# Side-chain substitutions in a minibinder against a GAF domain protein

The target was a GAF domain-containing protein from an Actinomycetes bacterium.

Target sequence: MAGEQVERAAAALEQEQTVSGLLTTACRELVEAFDAGACVVSRVVGDLLVLLAEFSREERPAGLGHEYLISDYPLTAETIAVGEPRAVSLLDESPEPMEAALLRSFGFESLLMVCLPSGESCWGLVEIYANGKAFDEEQGAVAGEIAALTGRRLERIEAS

Starting binder sequence: SMAEFYRNLRKIVREFFRLLKEGKRDEARKNLEAERDYYSKVKSEEKRKIAAILADALDIFFE

In silico complex, binder last:
């Protein structure tokens, strides 16, 4: 159930003492919660996304993309600007072309994006990748809750 | 300019991940440390933010 996924993630995130461990644990919890293929967290720096953490279920050659210009990806830019989850799938009738091309290049069919908040800004972007399914609104809400827990723990780690 | 700021940061980040992918972790670390040290001393407060970003990356990738 959604509540159990969030509670399990909260317990795991609370155990982390480093930013690196925290972000990797967040990725793992999301992959497990959604039976997804991979999850990454990237730092938002103005118009630049920089990969900080990744968890992939399968062994994969070379990680997912390392840096992007946000303005090249309309749904990604909207997610960061608005702070609400966004989902896209190659199975959609008319998926946004740039994110669709990204999905094809990574060998995935579906992407869920949520902000990792810190303070009142989108500190980072969480990207969850899957095959054989599209993400729905409930999964967006669960991912948002886990990202918010991650951001709060991040603030405590950086404050100490 | 802000355009120059992003071009410089992107160039640093691309080189960093290129070196990591080639298995040159020591070189990647040293280059990132040099860039962080450089930007920590520039007069522009905005450009000094690059140093903070690079310091975070160093902590994450080489802790």
């Amino acid at each position: 159930m959604a509540g159990e996924q969030v509670e399990r993630a909260a317990a795991a995130l609370e155990q982390e003492q480093t930013v690196s461990g925290l972000l990797t644990t967040a990725c793992r919890e999301l992959v497990e919660a959604f039976d997804a293929g991979a999850c990454v967290v990237s730092r938002v720096v103005g118009d630049l996304l920089v990969l900080l953490a990744e968890f992939s279920r399968e062994e994969r050659p070379a990680g997912l993309g390392h840096e992007y210009l946000i303005s090249d990806y309309p749904l990604t830019a909207e997610t960061i600007a608005v702070g609400e989850p966004r989902a896209v799938s190659l199975l959609d009738e008319s998926p946004e072309p740039m994110e669709a091309a990204l999905l094809r290049s990574f060998g995935f069919e579906s992407l869920l994006m949520v902000c990792l908040p810190s303070g009142e800004s989108c500190w980072g972007l969480v990207e969850i990748y899957a095959n054989g399914k599209a993400f729905d609104e409930e999964q967006g809400a669960v991912a948002g809750e886990i990202a918010a827990l991650t951001g709060r723990r991040l603030e405590r780690i950086e404050a100490s | 300019s802000m355009a120059e700021f992003y071009r410089n940061l992107r160039k640093i980040v691309r080189e960093f991940f290129r070196l990591l992918k080639e298995g040159k972790r020591d070189e990647a670390r040293k280059n990132l440390e040099a860039e962080r040290d450089y930007y920590s001393k520039v007069k522009s407060e905005e450009k000094r933010k690059i140093a903070a970003i690079l310091a975070d990356a160093l902590d994450i990738f080489f802790e």

All structures and binding outcomes described here were computed predictions, and none was measured experimentally.

## V13D/R14N

The double substitution V13D/R14N made a poorer predicted binder than the starting design, which remained the reference (the best design so far). In the binder's first helix, V13 had rested against target V50 and E67, while R14 had formed a salt bridge with E67. The variant could not be placed reliably on the target. Introducing a negative charge near E67 while removing a positive partner was a plausible cause, although the two effects could not be separated.

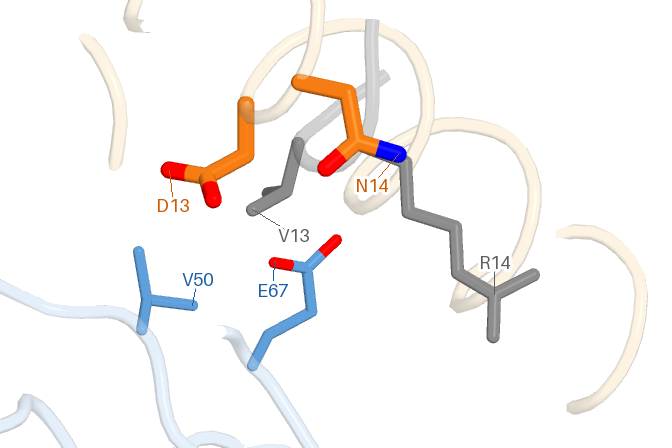
V13D/R14N beside target V50 and E67, with old side chains in gray, new ones in orange and target residues in blue. Throughout, dashed lines are the polar contacts of just the one model drawn; the discussion ignores those that don't recur across predictions.

## Y38K

Computed binding went up with Y38K, and this variant became the reference. Position 38, in the binder's second helix, had no persistent contact with the target as either tyrosine or lysine. The contacts therefore did not explain the gain, which may have arisen within the binder itself.

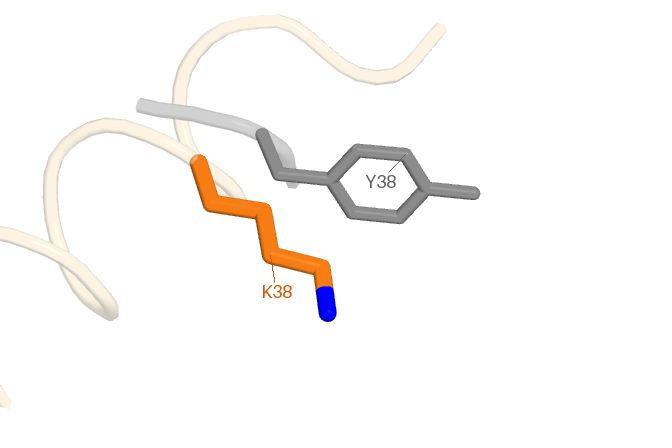
Y38K, with no target residue near enough to be drawn.

## R10K

R10K was predicted to be severely damaging and was discarded. Binder R10, in the first helix, had lain against target L48, E67 and L69 and formed a salt bridge with E67. With lysine, no dependable binding pose emerged. Since the positive charge was preserved, the site appeared to need something more, perhaps arginine's longer reach or its flat guanidinium group, which can both pack against neighbors and donate hydrogen bonds.

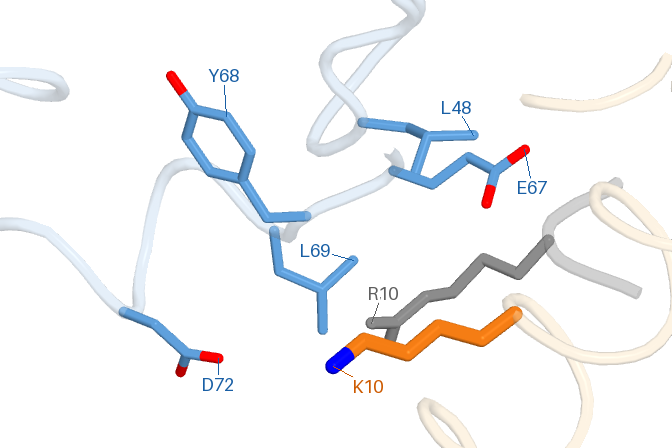
R10K with target L48, E67, Y68, L69 and D72.

## F17W

With F17W, computed binding went down, so phenylalanine stayed. In the reference, this first-helix residue only grazed target L51, and the tryptophan variant had no well-defined pose. So light a contact offered little explanation, though the larger ring may have been hard to accommodate between the two proteins or within the binder.

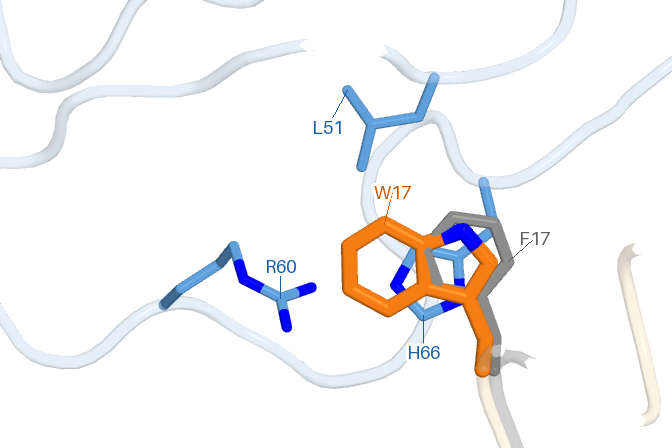
F17W near target L51, R60 and H66.

## E27I/K47I

E27I/K47I produced a much better predicted binder and was adopted as the reference. Neither position 27 in the binder's second helix nor position 47 in its third touched the target consistently, before or after. The interface changed elsewhere: binder F17 gained contact with target L52, and binder I50 with target V45 and G46, while binder Y6 moved off G46. Replacing charged side chains with hydrophobic ones may have adjusted how the helices sat, but neither substitution could be credited alone.

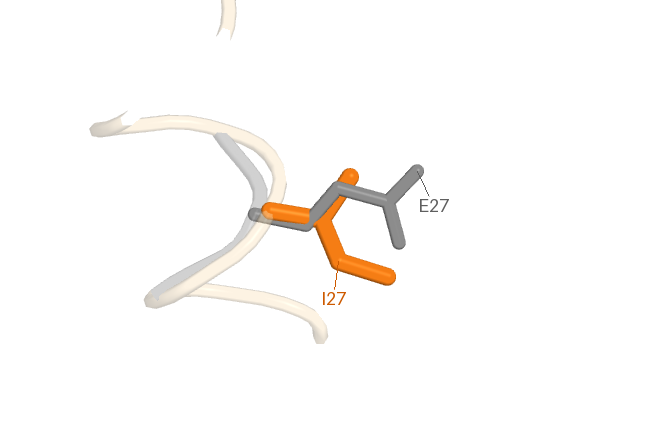
E27I, with the old binder laid onto the new pose and no target residue close enough to show.

## Y6F/R10H

Computed binding fell sharply with Y6F/R10H, and the reference was kept. In the first helix, binder Y6 had packed against target D47 and L48 and hydrogen-bonded to the D47 backbone, while binder R10 had contacted target L48 and L69 and paired with E67. The variant's placement was uncertain. Phenylalanine lacks tyrosine's hydroxyl, and histidine is shorter than arginine and mostly uncharged. Given the result with R10K, losing arginine could have been enough, leaving the cost of Y6F unknown.

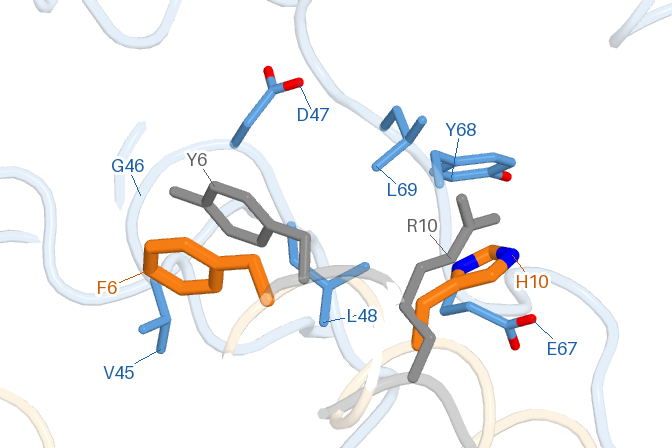
Y6F/R10H with target residues including D47, L48, E67 and L69.

## I53F

I53F was predicted to be tolerated, with no clear gain, and was not carried forward. In the binder's third helix, I53 had packed against target R43, V45 and V50. Phenylalanine kept these neighbors and also reached L52. Elsewhere, binder L9 met target V45 and binder D56 hydrogen-bonded to target W123, but binder Y6 exchanged its contacts with target D47 and L48, including the hydrogen bond, for one with G46. The gains and losses may have offset each other.

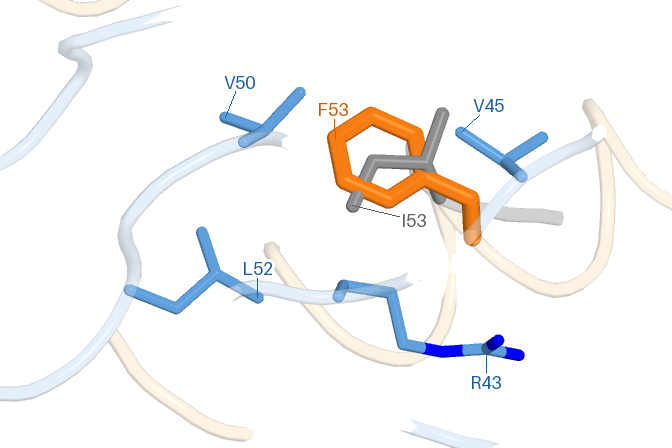
I53F against target R43, V45, V50 and L52.

## A55F

A55F was predicted to be advantageous and gave a new reference. This third-helix position made no lasting target contact with either side chain. Binder Y6 gained contacts with target G46 and L69, and binder V13 with target G65. Meanwhile, binder F17, I53 and D56 lost contact with target L52, V50 and R43, respectively. The added ring may have altered the binder's own packing and thus its seating, but the contacts showed no direct cause.

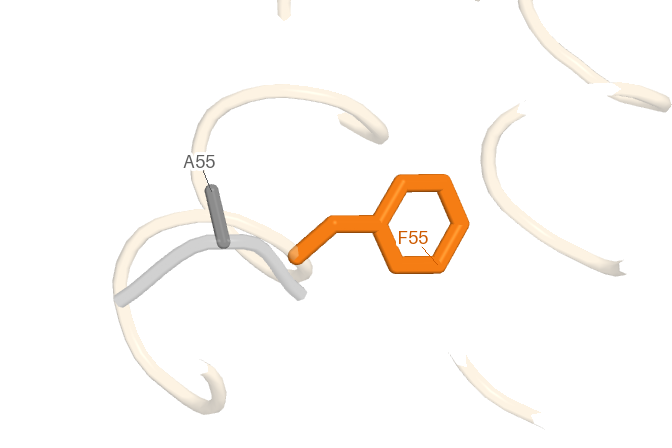
A55F, with no target residue within drawing range.

## K21E

Computed binding was essentially unchanged by K21E, and the reference stood. Binder K21, in the first helix, had only brushed target L64, and glutamate made no regular contact. The indifference to charge reversal suggested that this peripheral position contributed little.

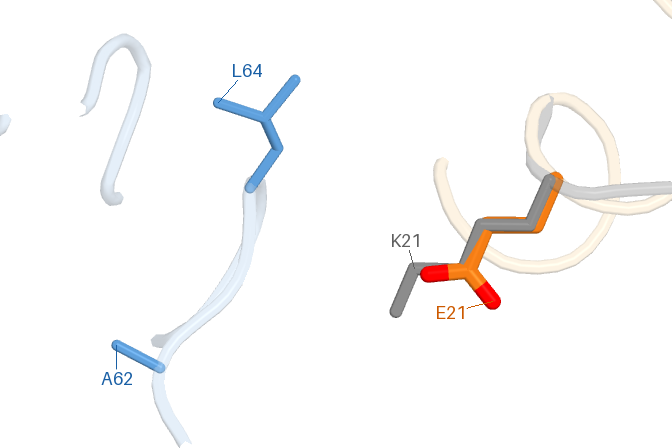
K21E near target A62 and L64.

## E63Q

The E63Q variant was about as good a predicted binder as the reference and did not replace it. E63, the binder's terminal residue, had lain against target T18 and V19 and hydrogen-bonded to the backbone of V19 and S20 and to the S20 side chain. Glutamine retained only the bond to the V19 backbone. A carboxylate suits exposed backbone amides at the start of a helix, yet neither the side-chain charge nor the full network appeared necessary.

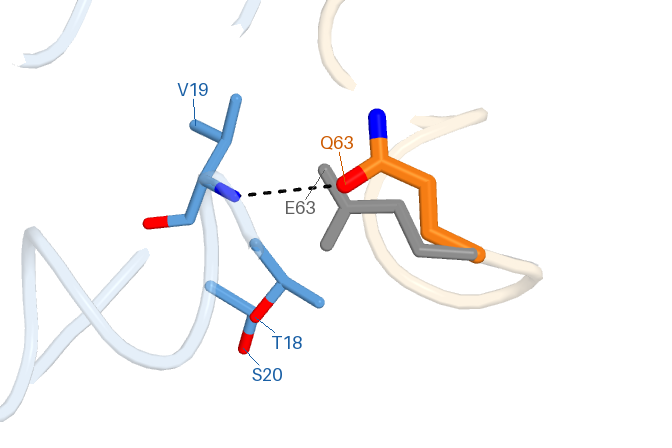
E63Q beside target T18, V19 and S20.

## A3E/F61L

A3E/F61L left computed binding roughly level, and neither substitution was retained. Position 3, in the binder's first helix, stayed clear of the interface. In the third helix, F61 had packed against target L52, which the smaller leucine scarcely reached. Binder I60 traded target L52 for W123, while binder I50 and I53 lost contact with target G46 and R43, respectively. This part of the interface seemed able to absorb some repacking.

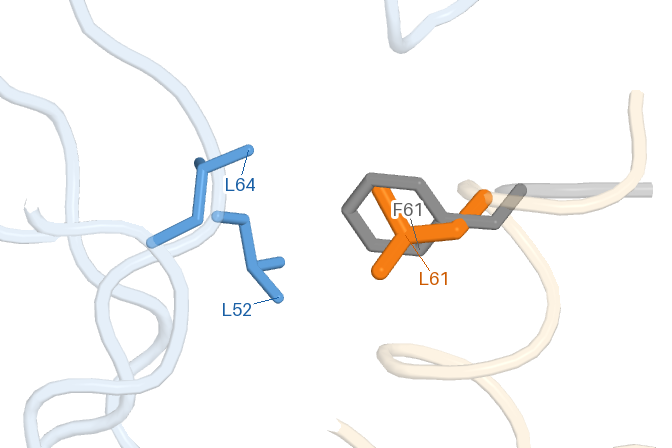
F61L with target L52 and L64.

## I53L

I53L was also predicted to be tolerated, and isoleucine was kept. Binder I53 had rested on target R43 and V45, whereas leucine made only glancing contact with R43, V44 and V45. Together with I53F, this suggested that the position accepted hydrophobic side chains of different shapes without depending on a precise fit.

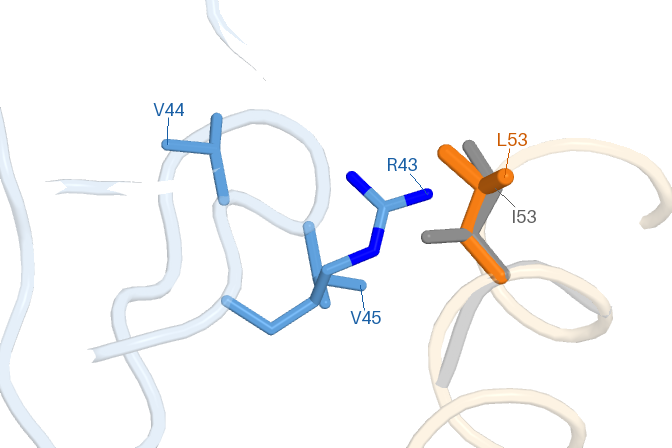
I53L alongside target R43, V44 and V45.

## V13M

V13M yielded a poorer predicted binder and was set aside. Binder V13 had fitted against target V50, G65 and E67. Methionine kept V50 and E67 but lost G65, and binder L54 shifted from target V45 to V50. Glycine leaves the target backbone open to close approach, and a compact, branched side chain may have suited that surface better than a long, flexible one.

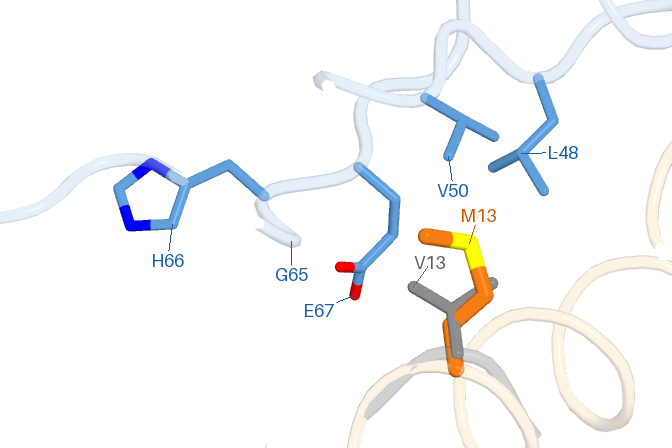
V13M with target residues including V50, G65 and E67.

## I50L

Computed binding held about steady with I50L, so the reference was unchanged. In the third helix, binder I50 had covered target V45 and G46. Leucine contacted only V45, while binder A57 gained contact with target L52. Either isomer apparently supplied adequate nonpolar cover for V45.

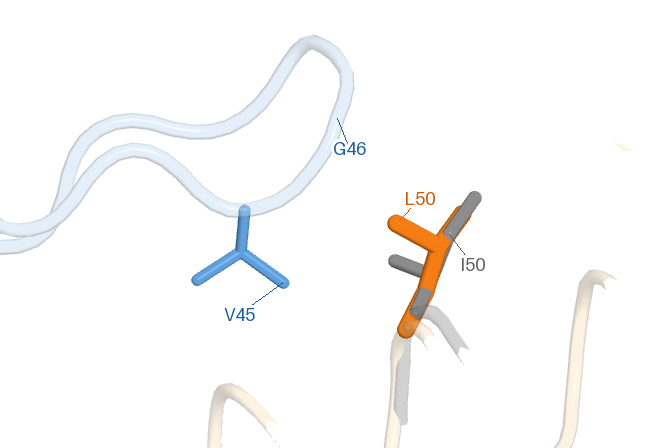
I50L next to target V45 and G46.

## V13I/L58M

The pair V13I/L58M was predicted to be neutral and was not adopted. Isoleucine at binder position 13 preserved valine's contacts with target V50, G65 and E67. In the third helix, binder L58 had just reached target L52, and methionine had no stable contact. Binder A57 gained target L52, while binder Y6 lost target L69. Although isoleucine was not tested alone, the result fitted a preference for a β-branched hydrophobic residue at position 13.

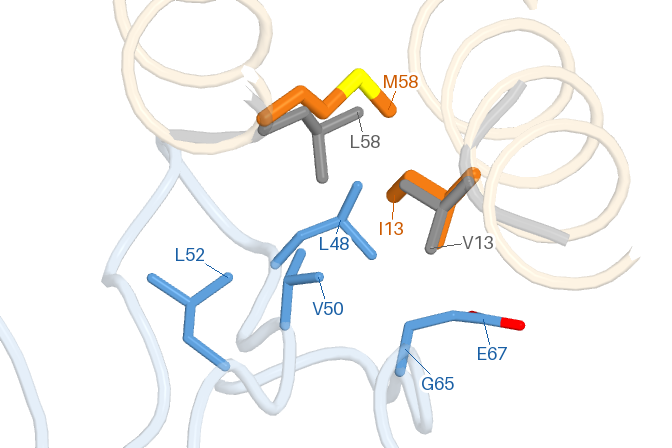
V13I/L58M with target L48, V50, L52, G65 and E67.

## K21Q

K21Q made no appreciable difference to computed binding, and lysine remained. As with glutamate, the faint contact between binder position 21 and target L64 disappeared. Positive, negative and neutral polar side chains thus all appeared acceptable here.

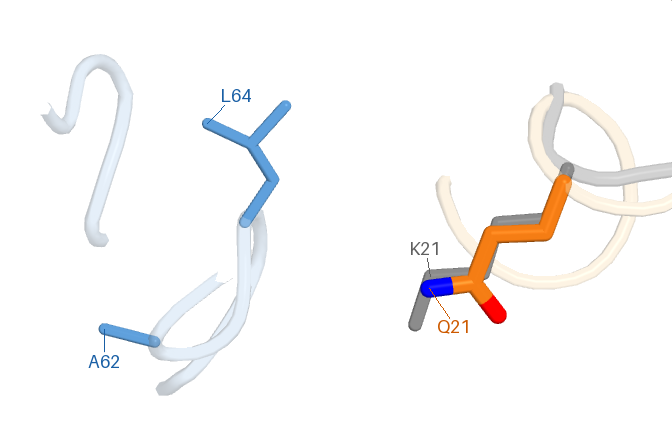
K21Q near target A62 and L64.

## The resulting design and the target's preferences

The best design carried E27I/Y38K/K47I/A55F. It was a much better predicted binder than the starting design, with a confidently modelled interface.

Final binder sequence: SMAEFYRNLRKIVREFFRLLKEGKRDIARKNLEAERDKYSKVKSEEIRKIAAILFDALDIFFE

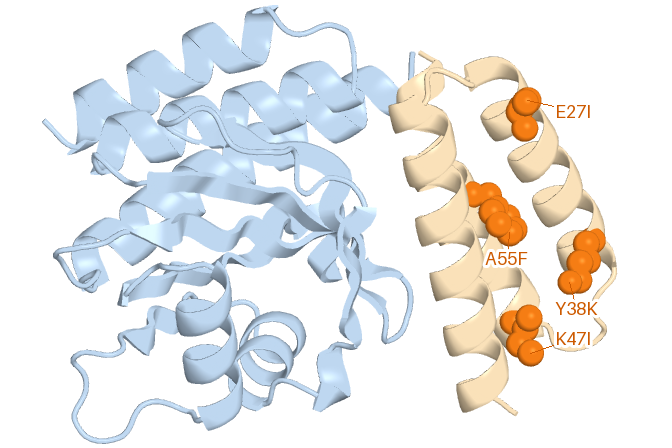
The final complex, with the target in pale blue, the binder in pale orange and side chains that differ from the start as orange spheres.

The predictions favored a binder whose first helix presented R10 and R14 as salt-bridge partners for target E67. Arginine at position 10, which also packed against target L48, was the clearest requirement, while R14 was never tested alone. Position 13 appeared to need a compact, branched hydrophobic residue against target V50 and G65. Binder F17 lay against target L64 and G65, and binder Y6 and L9 covered target L48, with Y6 also hydrogen-bonding to the D47 backbone.

The third helix supplied more adaptable nonpolar packing, with binder I50, I53 and L54 around target V45, and binder I60 and F61 against target L52. Hydrophobic exchanges there were tolerated in the predictions, as was glutamine in place of E63 at the target V19 backbone.

The changes to avoid, by computed binding, were lysine at position 10, methionine at 13, tryptophan at 17, and the pairs V13D/R14N and Y6F/R10H. Every predicted gain came from positions without steady target contact. The predictions therefore favored preserving the first helix's contacts around target E67 while refining the scaffold that held them in place.